Side-chain substitutions in an antibody Fv against a DUF4160 protein

The target was a DUF4160 domain-containing protein from Eggerthellaceae: MPTLARFYGIIIRMYFLGADHNPPHIHAIYGEDTAAFAIRTGEIIEGDFPKRAAGMVREWMRLNEQDLLEMWETQEFKKLEPLD

The starting Fv, numbered sequentially along its heavy (H:) and light (L:) chains, was: VH: EVQLVESGGGLVQPGGSLRLSCAASGFTLYSTPNHWVRQAPGKGLEWLGEIFLRIVYIDYADSVKGRFTISADTSKNTAYLQMNSLRAEDTAVYYCARDRISDGEFGFHYWGQGTLVTVSS VL: DIQMTQSPSSLSASVGDRVTITCRASQDVKRYLAWYQQKPGKAPKLLIYSASRLQSGVPSRFSGSGSGTDFTLTISSLQPEDFATYYCQQVRDSSYTFGQGTKVEIK

Folding the sequences together gives this model.
């Protein structure tokens, strides 16, 4: 699975959930928590995540929204800049 | 060297207001979470809230929500705790603390020395 | 909010004793737990993070264990400088709740 970024102990990956139709999303890993975040809304669509860590993921997604949506559509992945 | 220095404590009457400062040095307040914690005399530690400017994130403990406000001034590298509608039970030493943020690890590894707030008639 | 309950509230011990302090969370906090030491008139000092990892500069006689809801801080051989109050803290969620503390006194 491609890792798109790492920052503040968070790992960001992109892959499809095995379920039915989901919106474009990323997967975040933080300590023992994993969650899928919808790219357009920032909402957690699967899993659970500490509140502050989710805030870090959402800010990073806002900064990278266009690149994330493009990679979702094309399935051509590249590493993105971490949250600085 | 990392330092946090609280100031602004003192004696205040019930219903009054007070603003505490937490001056940070040796790191940029913008890029790390900063917390407020208090300890009433002879009592335990109580987390009050946090600010993480990089992600525009502020959160409060329910016990102080609506009465206390956390803010920061990056040009002074200083966080603030504005305390309103103070009560006797707000009497405590107030600490600011920096969160350990790397590789999914949490803990407050830097603390100030504290500033005493006394709420009394 | 997640409640954190420490046991005992206080204890008396002699230099060289093995000391065990427990902390129980009202909900699963996984391994998101920290331990602090506080001496009178001083700010707390981080001892253990992630339930069992030793903070840099902390003596190896301190150890932490547990996950989920039940956690233990152990001092394998109590030293004179270890007489202090100890706090656990859950750091899983936004309330970041501390336990009520355990005072370790010289016998």
């Amino acid at each position: 699975m491609p890792t798109l970024a790492r920052f503040y102990g968070i790992i960001i990956r992109m892959y499809f959930l095995g379920a039915d139709h989901n919106p474009p999303h990323i997967h975040a890993i933080y300590g023992e928590d994993t969650a899928a975040f919808a790219i357009r809304t920032g909402e957690i669509i699967e899993g659970d995540f500490p509140k502050r860590a989710a805030g870090m993921v959402r800010e990073w997604m806002r900064l990278n929204e266009q690149d994330l949506l493009e990679m979702w559509e094309t399935q051509e992945f590249k590493k993105l800049e971490p949250l600085d | 060297e990392v330092q946090l220095v609280e100031s602004g404590g003192g004696l205040v009457q019930p219903g009054g207001s007070l603003r505490l400062s937490c001056a940070a040095s040796g790191f940029t307040l913008y890029s790390t979470p900063n917390h407020w914690v208090r300890q009433a005399p002879g009592k335990g530690l109580e987390w009050l809230g946090e600010i993480f400017l990089r992600i525009v994130y502020i959160d409060y403990a329910d016990s102080v929500k609506g009465r206390f406000t956390i803010s920061a001034d990056t040009s002074k590298n200083t966080a603030y705790l504005q305390m309103n509608s103070l009560r006797a039970e707000d009497t405590a030493v107030y600490y600011c603390a920096r969160d350990r943020i790397s590789d999914g690890e949490f803990g407050f590894h830097y603390w100030g020395q504290g500033t005493l707030v006394t709420v009394s008639s | 909010d997640i409640q954190m309950t420490q046991s005992p509230s206080s204890l008396s011990a002699s230099v060289g004793d093995r000391v065990t302090i427990t902390c129980r969370a009202s909900q699963d906090v996984k391994r998101y737990l920290a331990w602090y030491q506080q001496k009178p008139g001083k700010a707390p000092k981080l001892l253990i993070y992630s339930a069992s990892r030793l903070q840099s500069g902390v003596p190896s006689r301190f150890s932490g264990s547990g996950s989920g809801t039940d956690f233990t801080l152990t001092i394998s051989s109590l030293q004179p400088e270890d007489f202090a109050t100890y706090y656990c803290q859950q750091v899983r969620d936004s309330s970041y709740t501390f336990g009520q503390g355990t005072k370790v006194e010289i016998k």

All structures and binding effects described here were predicted by computation, and none was measured in an experiment.

The first variant, H:Phe52Pro, was predicted to bind far worse than the starting design. In CDR-H2, the phenylalanine ring had rested against target Arg52 and Met56. Proline lacks that broad surface and constrains the backbone, either of which may have mattered, but the variant could not be placed reliably on the target. The starting sequence remained the working design.

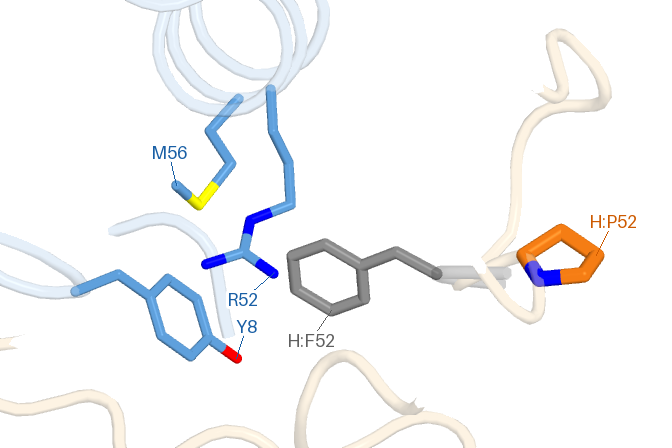
H:Phe52Pro laid onto the earlier pose, with the old side chain in gray, the new one in orange and target Tyr8, Arg52 and Met56 in blue. In every panel, a dashed line is a polar contact in that particular model; the description keeps to bonds found in a majority of the models.

With H:Ile101Val + H:Phe106Ser, computed binding went up, and this variant became the working design. Both CDR-H3 side chains shrank. Valine kept the isoleucine's contact with target Tyr8 but not Met56, while serine only grazed target Tyr30 and Arg52, where phenylalanine had packed. H:Phe52 gained contact with target Tyr8, and H:His35 lost its hydrogen bond to target Arg52. A less bulky loop may have settled more comfortably, although neither substitution could be credited separately.

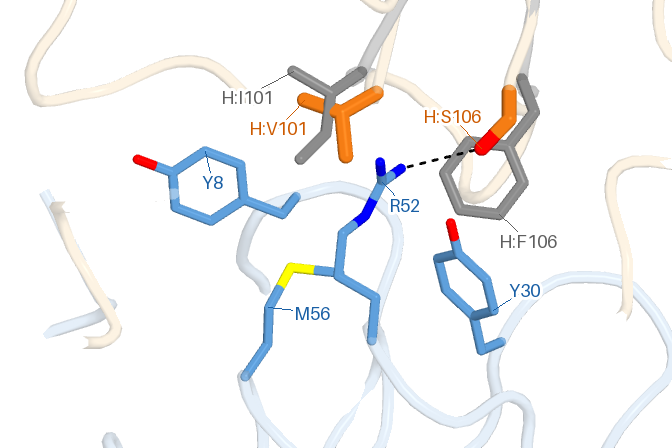
H:Ile101Val + H:Phe106Ser with target Tyr8, Tyr30, Arg52 and Met56.

L:Lys30Asn was predicted to weaken binding and was discarded. This CDR-L1 lysine had lain against two acidic target residues, forming a salt bridge with Asp33 and a hydrogen bond to the Glu32 backbone. Asparagine offered only a hydrogen bond to Glu32, and neighboring L:Arg31 lost its salt bridge to that residue. The result suggested that this patch favored positive charge.

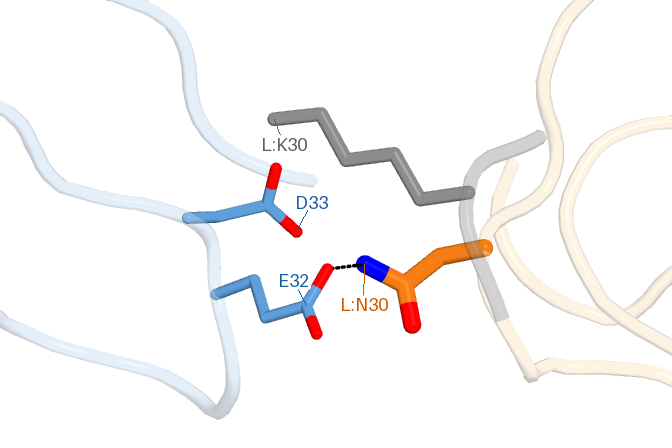
L:Lys30Asn beside target Glu32 and Asp33.

Predicted affinity decreased with H:Gly104Tyr, so the glycine stayed. It had only brushed target Tyr8, Gly9, Tyr30 and Gly31, whereas tyrosine packed against Tyr30 and Gly31. The added contact did not explain the decline; perhaps so large a ring was difficult to accommodate in this part of CDR-H3.

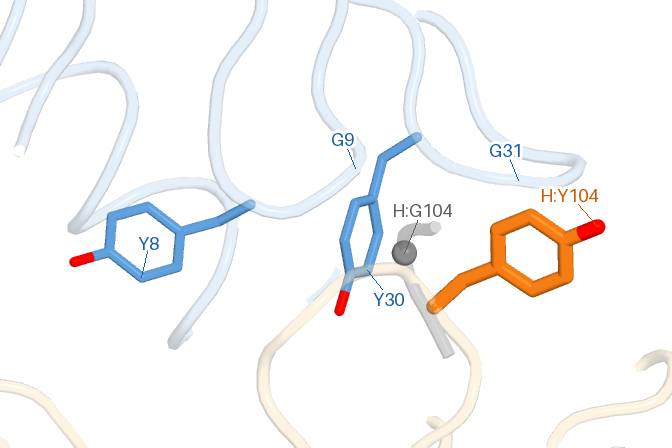
H:Gly104Tyr with target Tyr8, Gly9, Tyr30 and Gly31.

The modelled interface deteriorated with L:Tyr96Thr, which was not retained. The CDR-L3 tyrosine had made only marginal contact with target Arg52, and threonine made no consistent contact with the target. So small a difference hardly accounted for the outcome, although the ring might have supported neighboring loops.

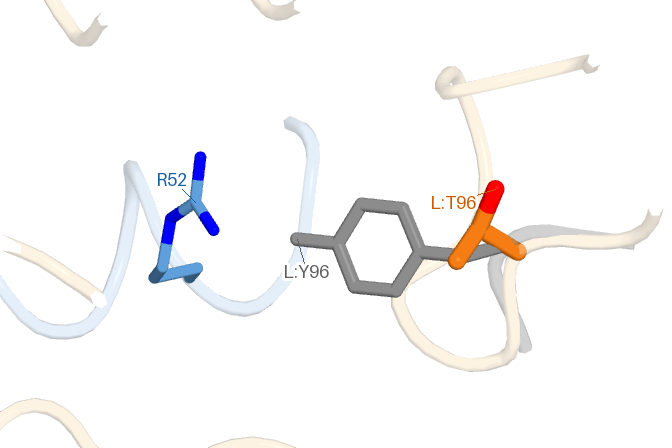
L:Tyr96Thr shown with target Arg52.

H:Gly104Pro was predicted to strengthen binding and joined the working design. Proline packed against target Tyr30 and Gly31, which glycine had merely skimmed, and H:Ser102 gained contact with target Tyr8. The gain came although H:Glu105 approached the like-charged target Glu32 and L:Tyr32 lost its packing against target Asp33. Since tyrosine at H:104 had reached the same residues without benefit, proline's advantage probably lay in its compactness or in stiffening the loop.

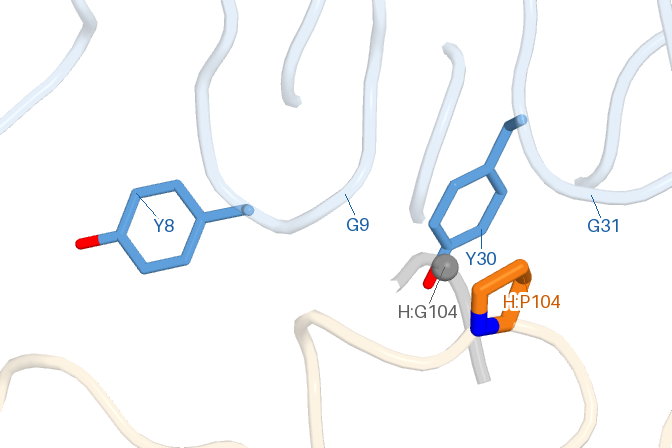
H:Gly104Pro with target Tyr8, Gly9, Tyr30 and Gly31.

Computed binding went down with H:Arg54Lys, and arginine was kept. From CDR-H2, it had formed a salt bridge with target Glu59, packed against Leu83 and hydrogen-bonded to the backbone of Asp84. Lysine preserved the hydrogen bond but exchanged the other contacts for packing against target Tyr8 and Asp84, while H:Phe52 lost contact with Tyr8. Charge alone was apparently insufficient, perhaps because arginine's broad guanidinium group can reach more partners than lysine's amine.

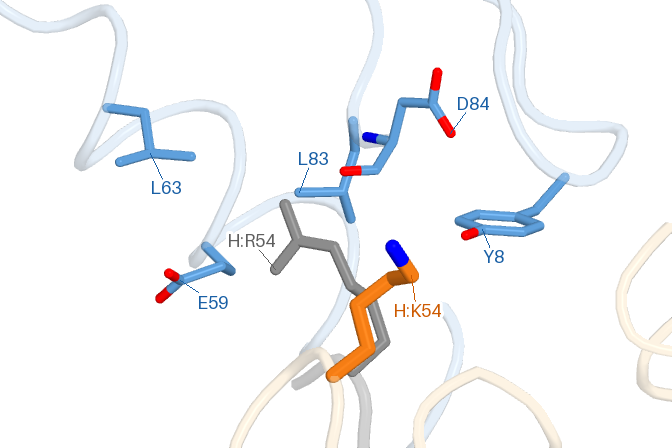
H:Arg54Lys among target Tyr8, Glu59, Leu63, Leu83 and Asp84.

The variant H:Tyr57Leu + L:Arg31Tyr was predicted to bind much worse and was set aside. The CDR-H2 tyrosine had lain against both Lys51 and Arg52 of the target helix, but leucine reached only Lys51, and the salt bridge from H:Glu50 to Arg52 disappeared. At L:31, tyrosine maintained packing against target Glu32 but removed a positive charge. New CDR-H3 contacts did not compensate, and this variant alone could not show which substitution was responsible.

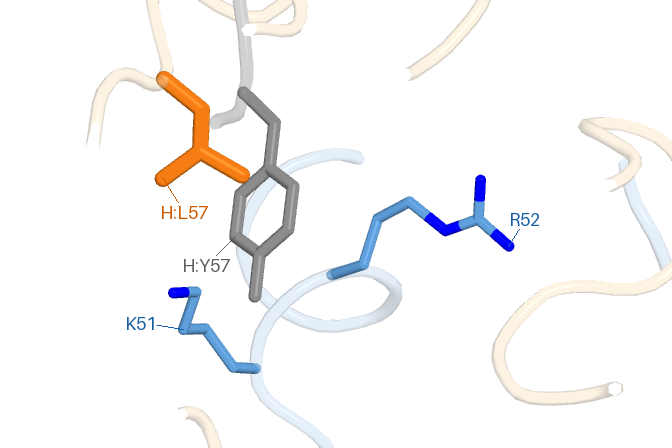
The H:Tyr57Leu substitution of the pair, with target Lys51 and Arg52.

H:Ile58Thr left predicted affinity essentially unchanged and was not carried forward. Although its CDR-H2 neighbors on either side engaged the target, neither isoleucine nor threonine made a lasting contact, which probably explained the tolerance.

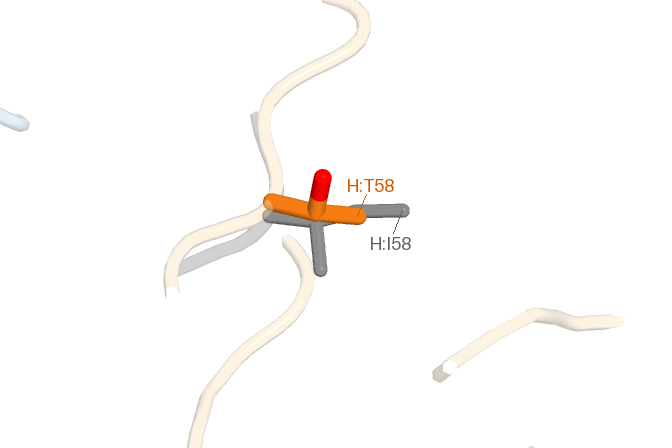
H:Ile58Thr, with no target residue near enough to be drawn.

On its own, H:Tyr57Leu sharply decreased predicted affinity and was rejected. Leucine again held target Lys51 while losing Arg52. H:Phe52 lost contact with target Tyr8, and H:Val101 lost both its backbone hydrogen bond to target Tyr30 and the contact it had by then made with Met56. New packing by H:Glu105 did not make up the difference. This substitution was thus sufficient for a large loss, plausibly because a flat ring could span two long basic side chains where leucine could not.

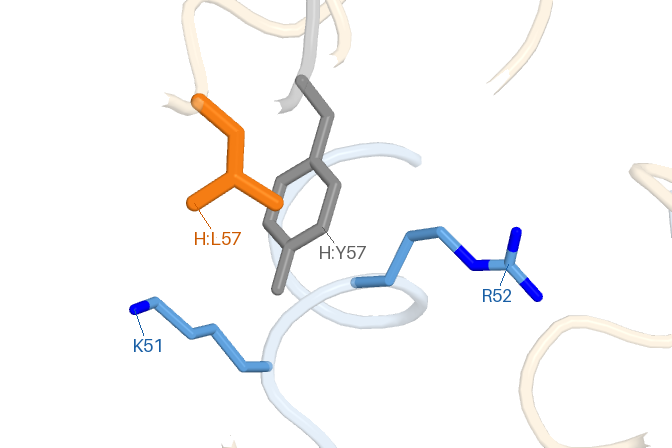
H:Tyr57Leu alone, beside target Lys51 and Arg52.

H:Phe52Val was predicted to weaken binding greatly, and phenylalanine remained. In the working design its ring touched target Tyr8, Arg52 and Met56, whereas the valine variant yielded no dependable binding geometry. Valine is hydrophobic and lacks proline's backbone ring, so the similar outcomes of the two pointed to loss of the large aromatic surface as the likely common cause.

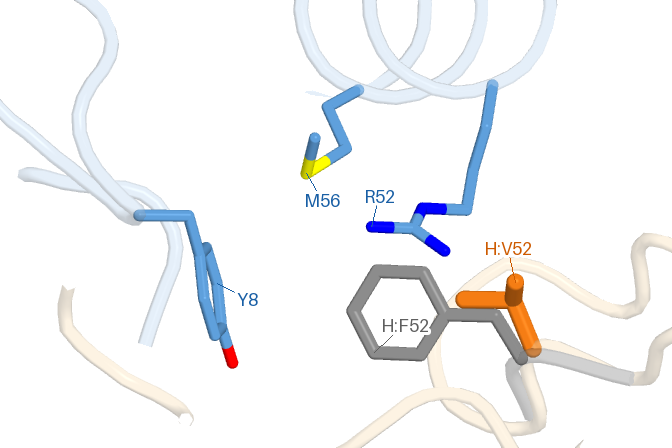
H:Phe52Val superimposed on the earlier pose, with target Tyr8, Arg52 and Met56.

With H:Ser102Met + L:Arg31Phe, the modelled interface deteriorated markedly, and neither was kept. Methionine still touched target Tyr8, and phenylalanine still touched target Glu32, so the direct contacts explained little. Elsewhere, H:Phe52 lost contact with target Tyr8, and the H:Val101 backbone lost its hydrogen bond to target Tyr30. Extra bulk in CDR-H3, lost charge beside the acidic patch, or both could have contributed.

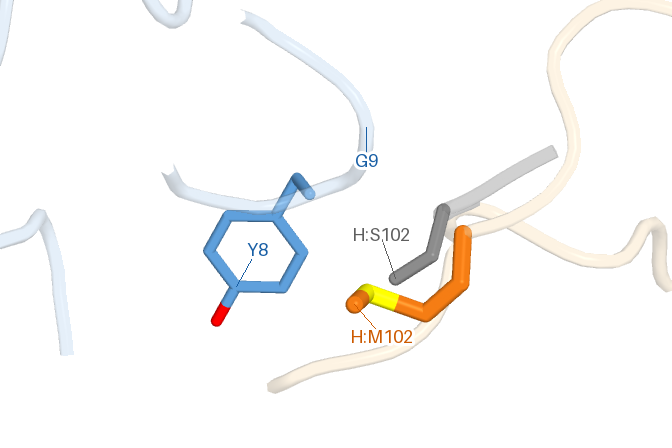
The H:Ser102Met substitution of the pair, with target Tyr8 and Gly9.

Computed binding went down steeply for H:Tyr57Val + L:Arg92Ser, leaving the working design unchanged. The pair removed the ring lying against target Lys51 and Arg52 along with the CDR-L3 arginine that formed salt bridges to target Asp33 and Asp48. The resulting complex was too uncertain for new contacts to be assigned. The loss was consistent with a need for tyrosine at H:57, but the serine's share was unknown.

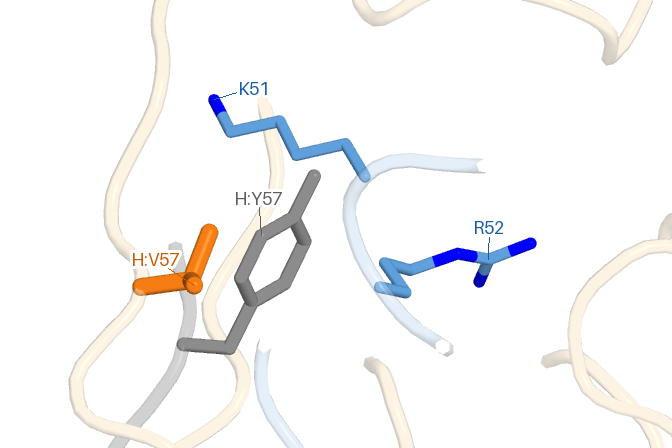
The H:Tyr57Val substitution of the pair, with target Lys51 and Arg52.

H:Arg54Lys + H:Tyr57Glu was predicted to bind far worse and was dropped. Glutamate formed salt bridges with target Lys51 and Arg52, an apparently attractive exchange for the tyrosine's packing. However, lysine again gave up target Glu59 and Leu83, and H:Asp59 no longer packed against target Lys51. Charged groups pay a price for shedding water, so the new salt bridges may have returned too little to offset the lost ring and arginine.

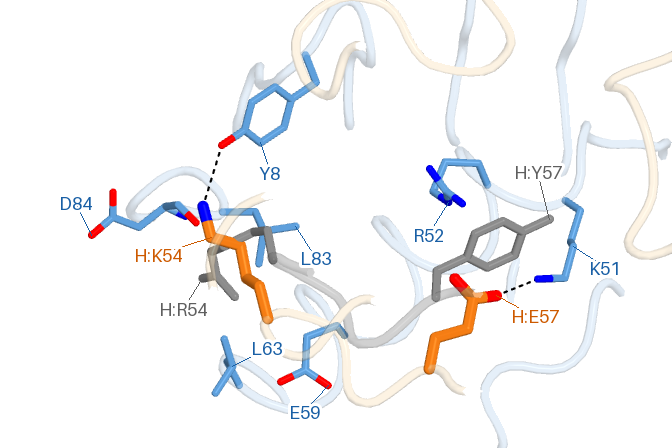
H:Arg54Lys + H:Tyr57Glu with target residues including Tyr8, Lys51, Arg52, Glu59 and Asp84.

H:Pro33Glu caused a large decrease in predicted affinity and was not adopted. The CDR-H1 proline had rested against target Arg52, and no trustworthy placement emerged for the variant. Because H:Glu50 and H:Asp99 already paired with that arginine, another carboxylate may have crowded the site and repelled its neighbors.

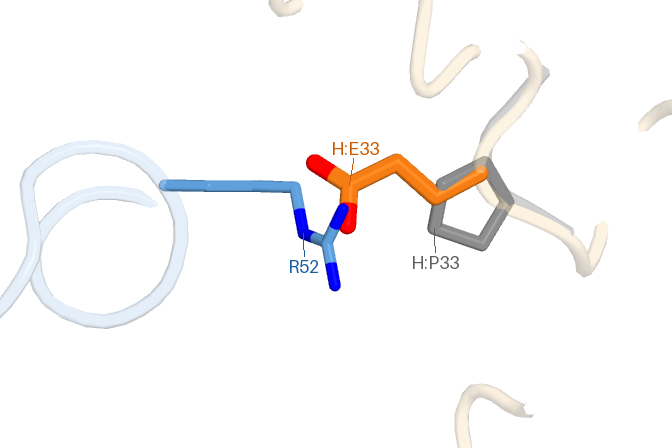
H:Pro33Glu overlaid on the earlier pose, with target Arg52.

The modelled interface improved with L:Tyr32Arg, which entered the working design. The CDR-L1 tyrosine had packed against target Glu32 and hydrogen-bonded to its backbone and to Asp33. Arginine instead made a salt bridge with Asp33. Complementing this acidic patch seemingly outweighed several losses: the salt bridge from H:Arg54 to target Glu59, the contact of H:Pro104 with target Gly31, and the hydrogen bond from L:Lys30 to the target Glu32 backbone.

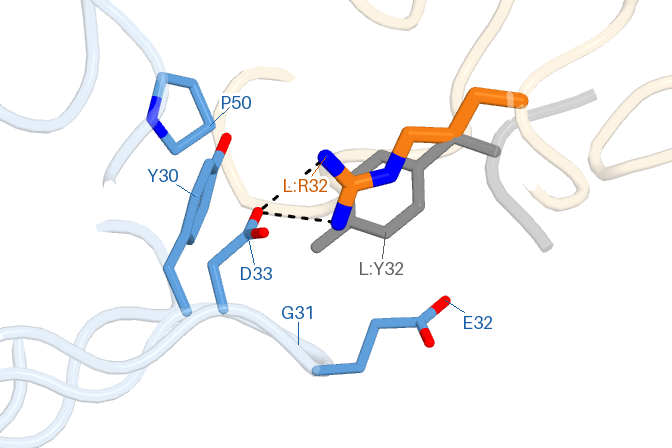
L:Tyr32Arg with target Tyr30, Gly31, Glu32, Asp33 and Pro50.

The best design overall carried H:Ile101Val + H:Gly104Pro + H:Phe106Ser + L:Tyr32Arg. It was predicted to bind far better than the start, through a confidently modelled interface, and its sequence was: VH: EVQLVESGGGLVQPGGSLRLSCAASGFTLYSTPNHWVRQAPGKGLEWLGEIFLRIVYIDYADSVKGRFTISADTSKNTAYLQMNSLRAEDTAVYYCARDRVSDPESGFHYWGQGTLVTVSS VL: DIQMTQSPSSLSASVGDRVTITCRASQDVKRRLAWYQQKPGKAPKLLIYSASRLQSGVPSRFSGSGSGTDFTLTISSLQPEDFATYYCQQVRDSSYTFGQGTKVEIK

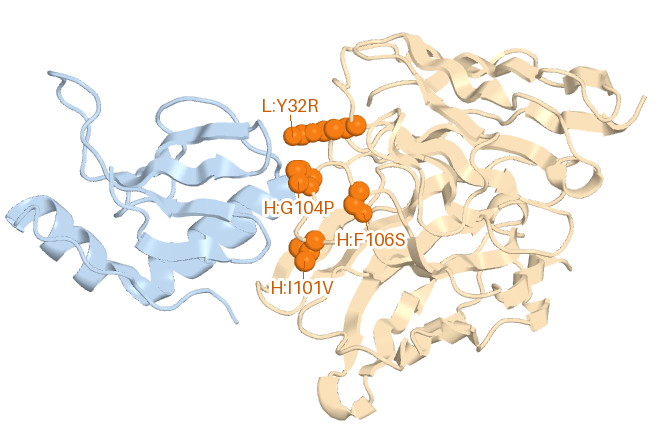
The whole final complex, with the target in pale blue, the binder in pale orange and the substituted side chains as orange spheres.

Taken together, the predictions favored a binder that surrounded target Lys51 and Arg52 with both rings and acids. H:Pro33, H:Phe52 and H:Tyr57 supplied the packing, H:Glu50 and H:Asp99 paired with Arg52, and H:Asp59 paired with Lys51. Nearby, H:Ile55 lay along the helix, and arginine was preferred to lysine at H:54, by the target's C terminus. Facing target Tyr8 and Tyr30, the models favored compact CDR-H3 residues: proline at H:104, and valine at H:101 in combination with serine at H:106. At target Asp33 they favored positive charge, supplied by L:Lys30 and L:Arg32.

The predictions argued against replacing the aromatic rings at H:52, H:57 or L:96 with smaller side chains, placing a bulky ring at H:104, or neutralizing L:30. They also disfavored trading the packing around target Arg52 for additional acidic residues, however complementary the charges appeared.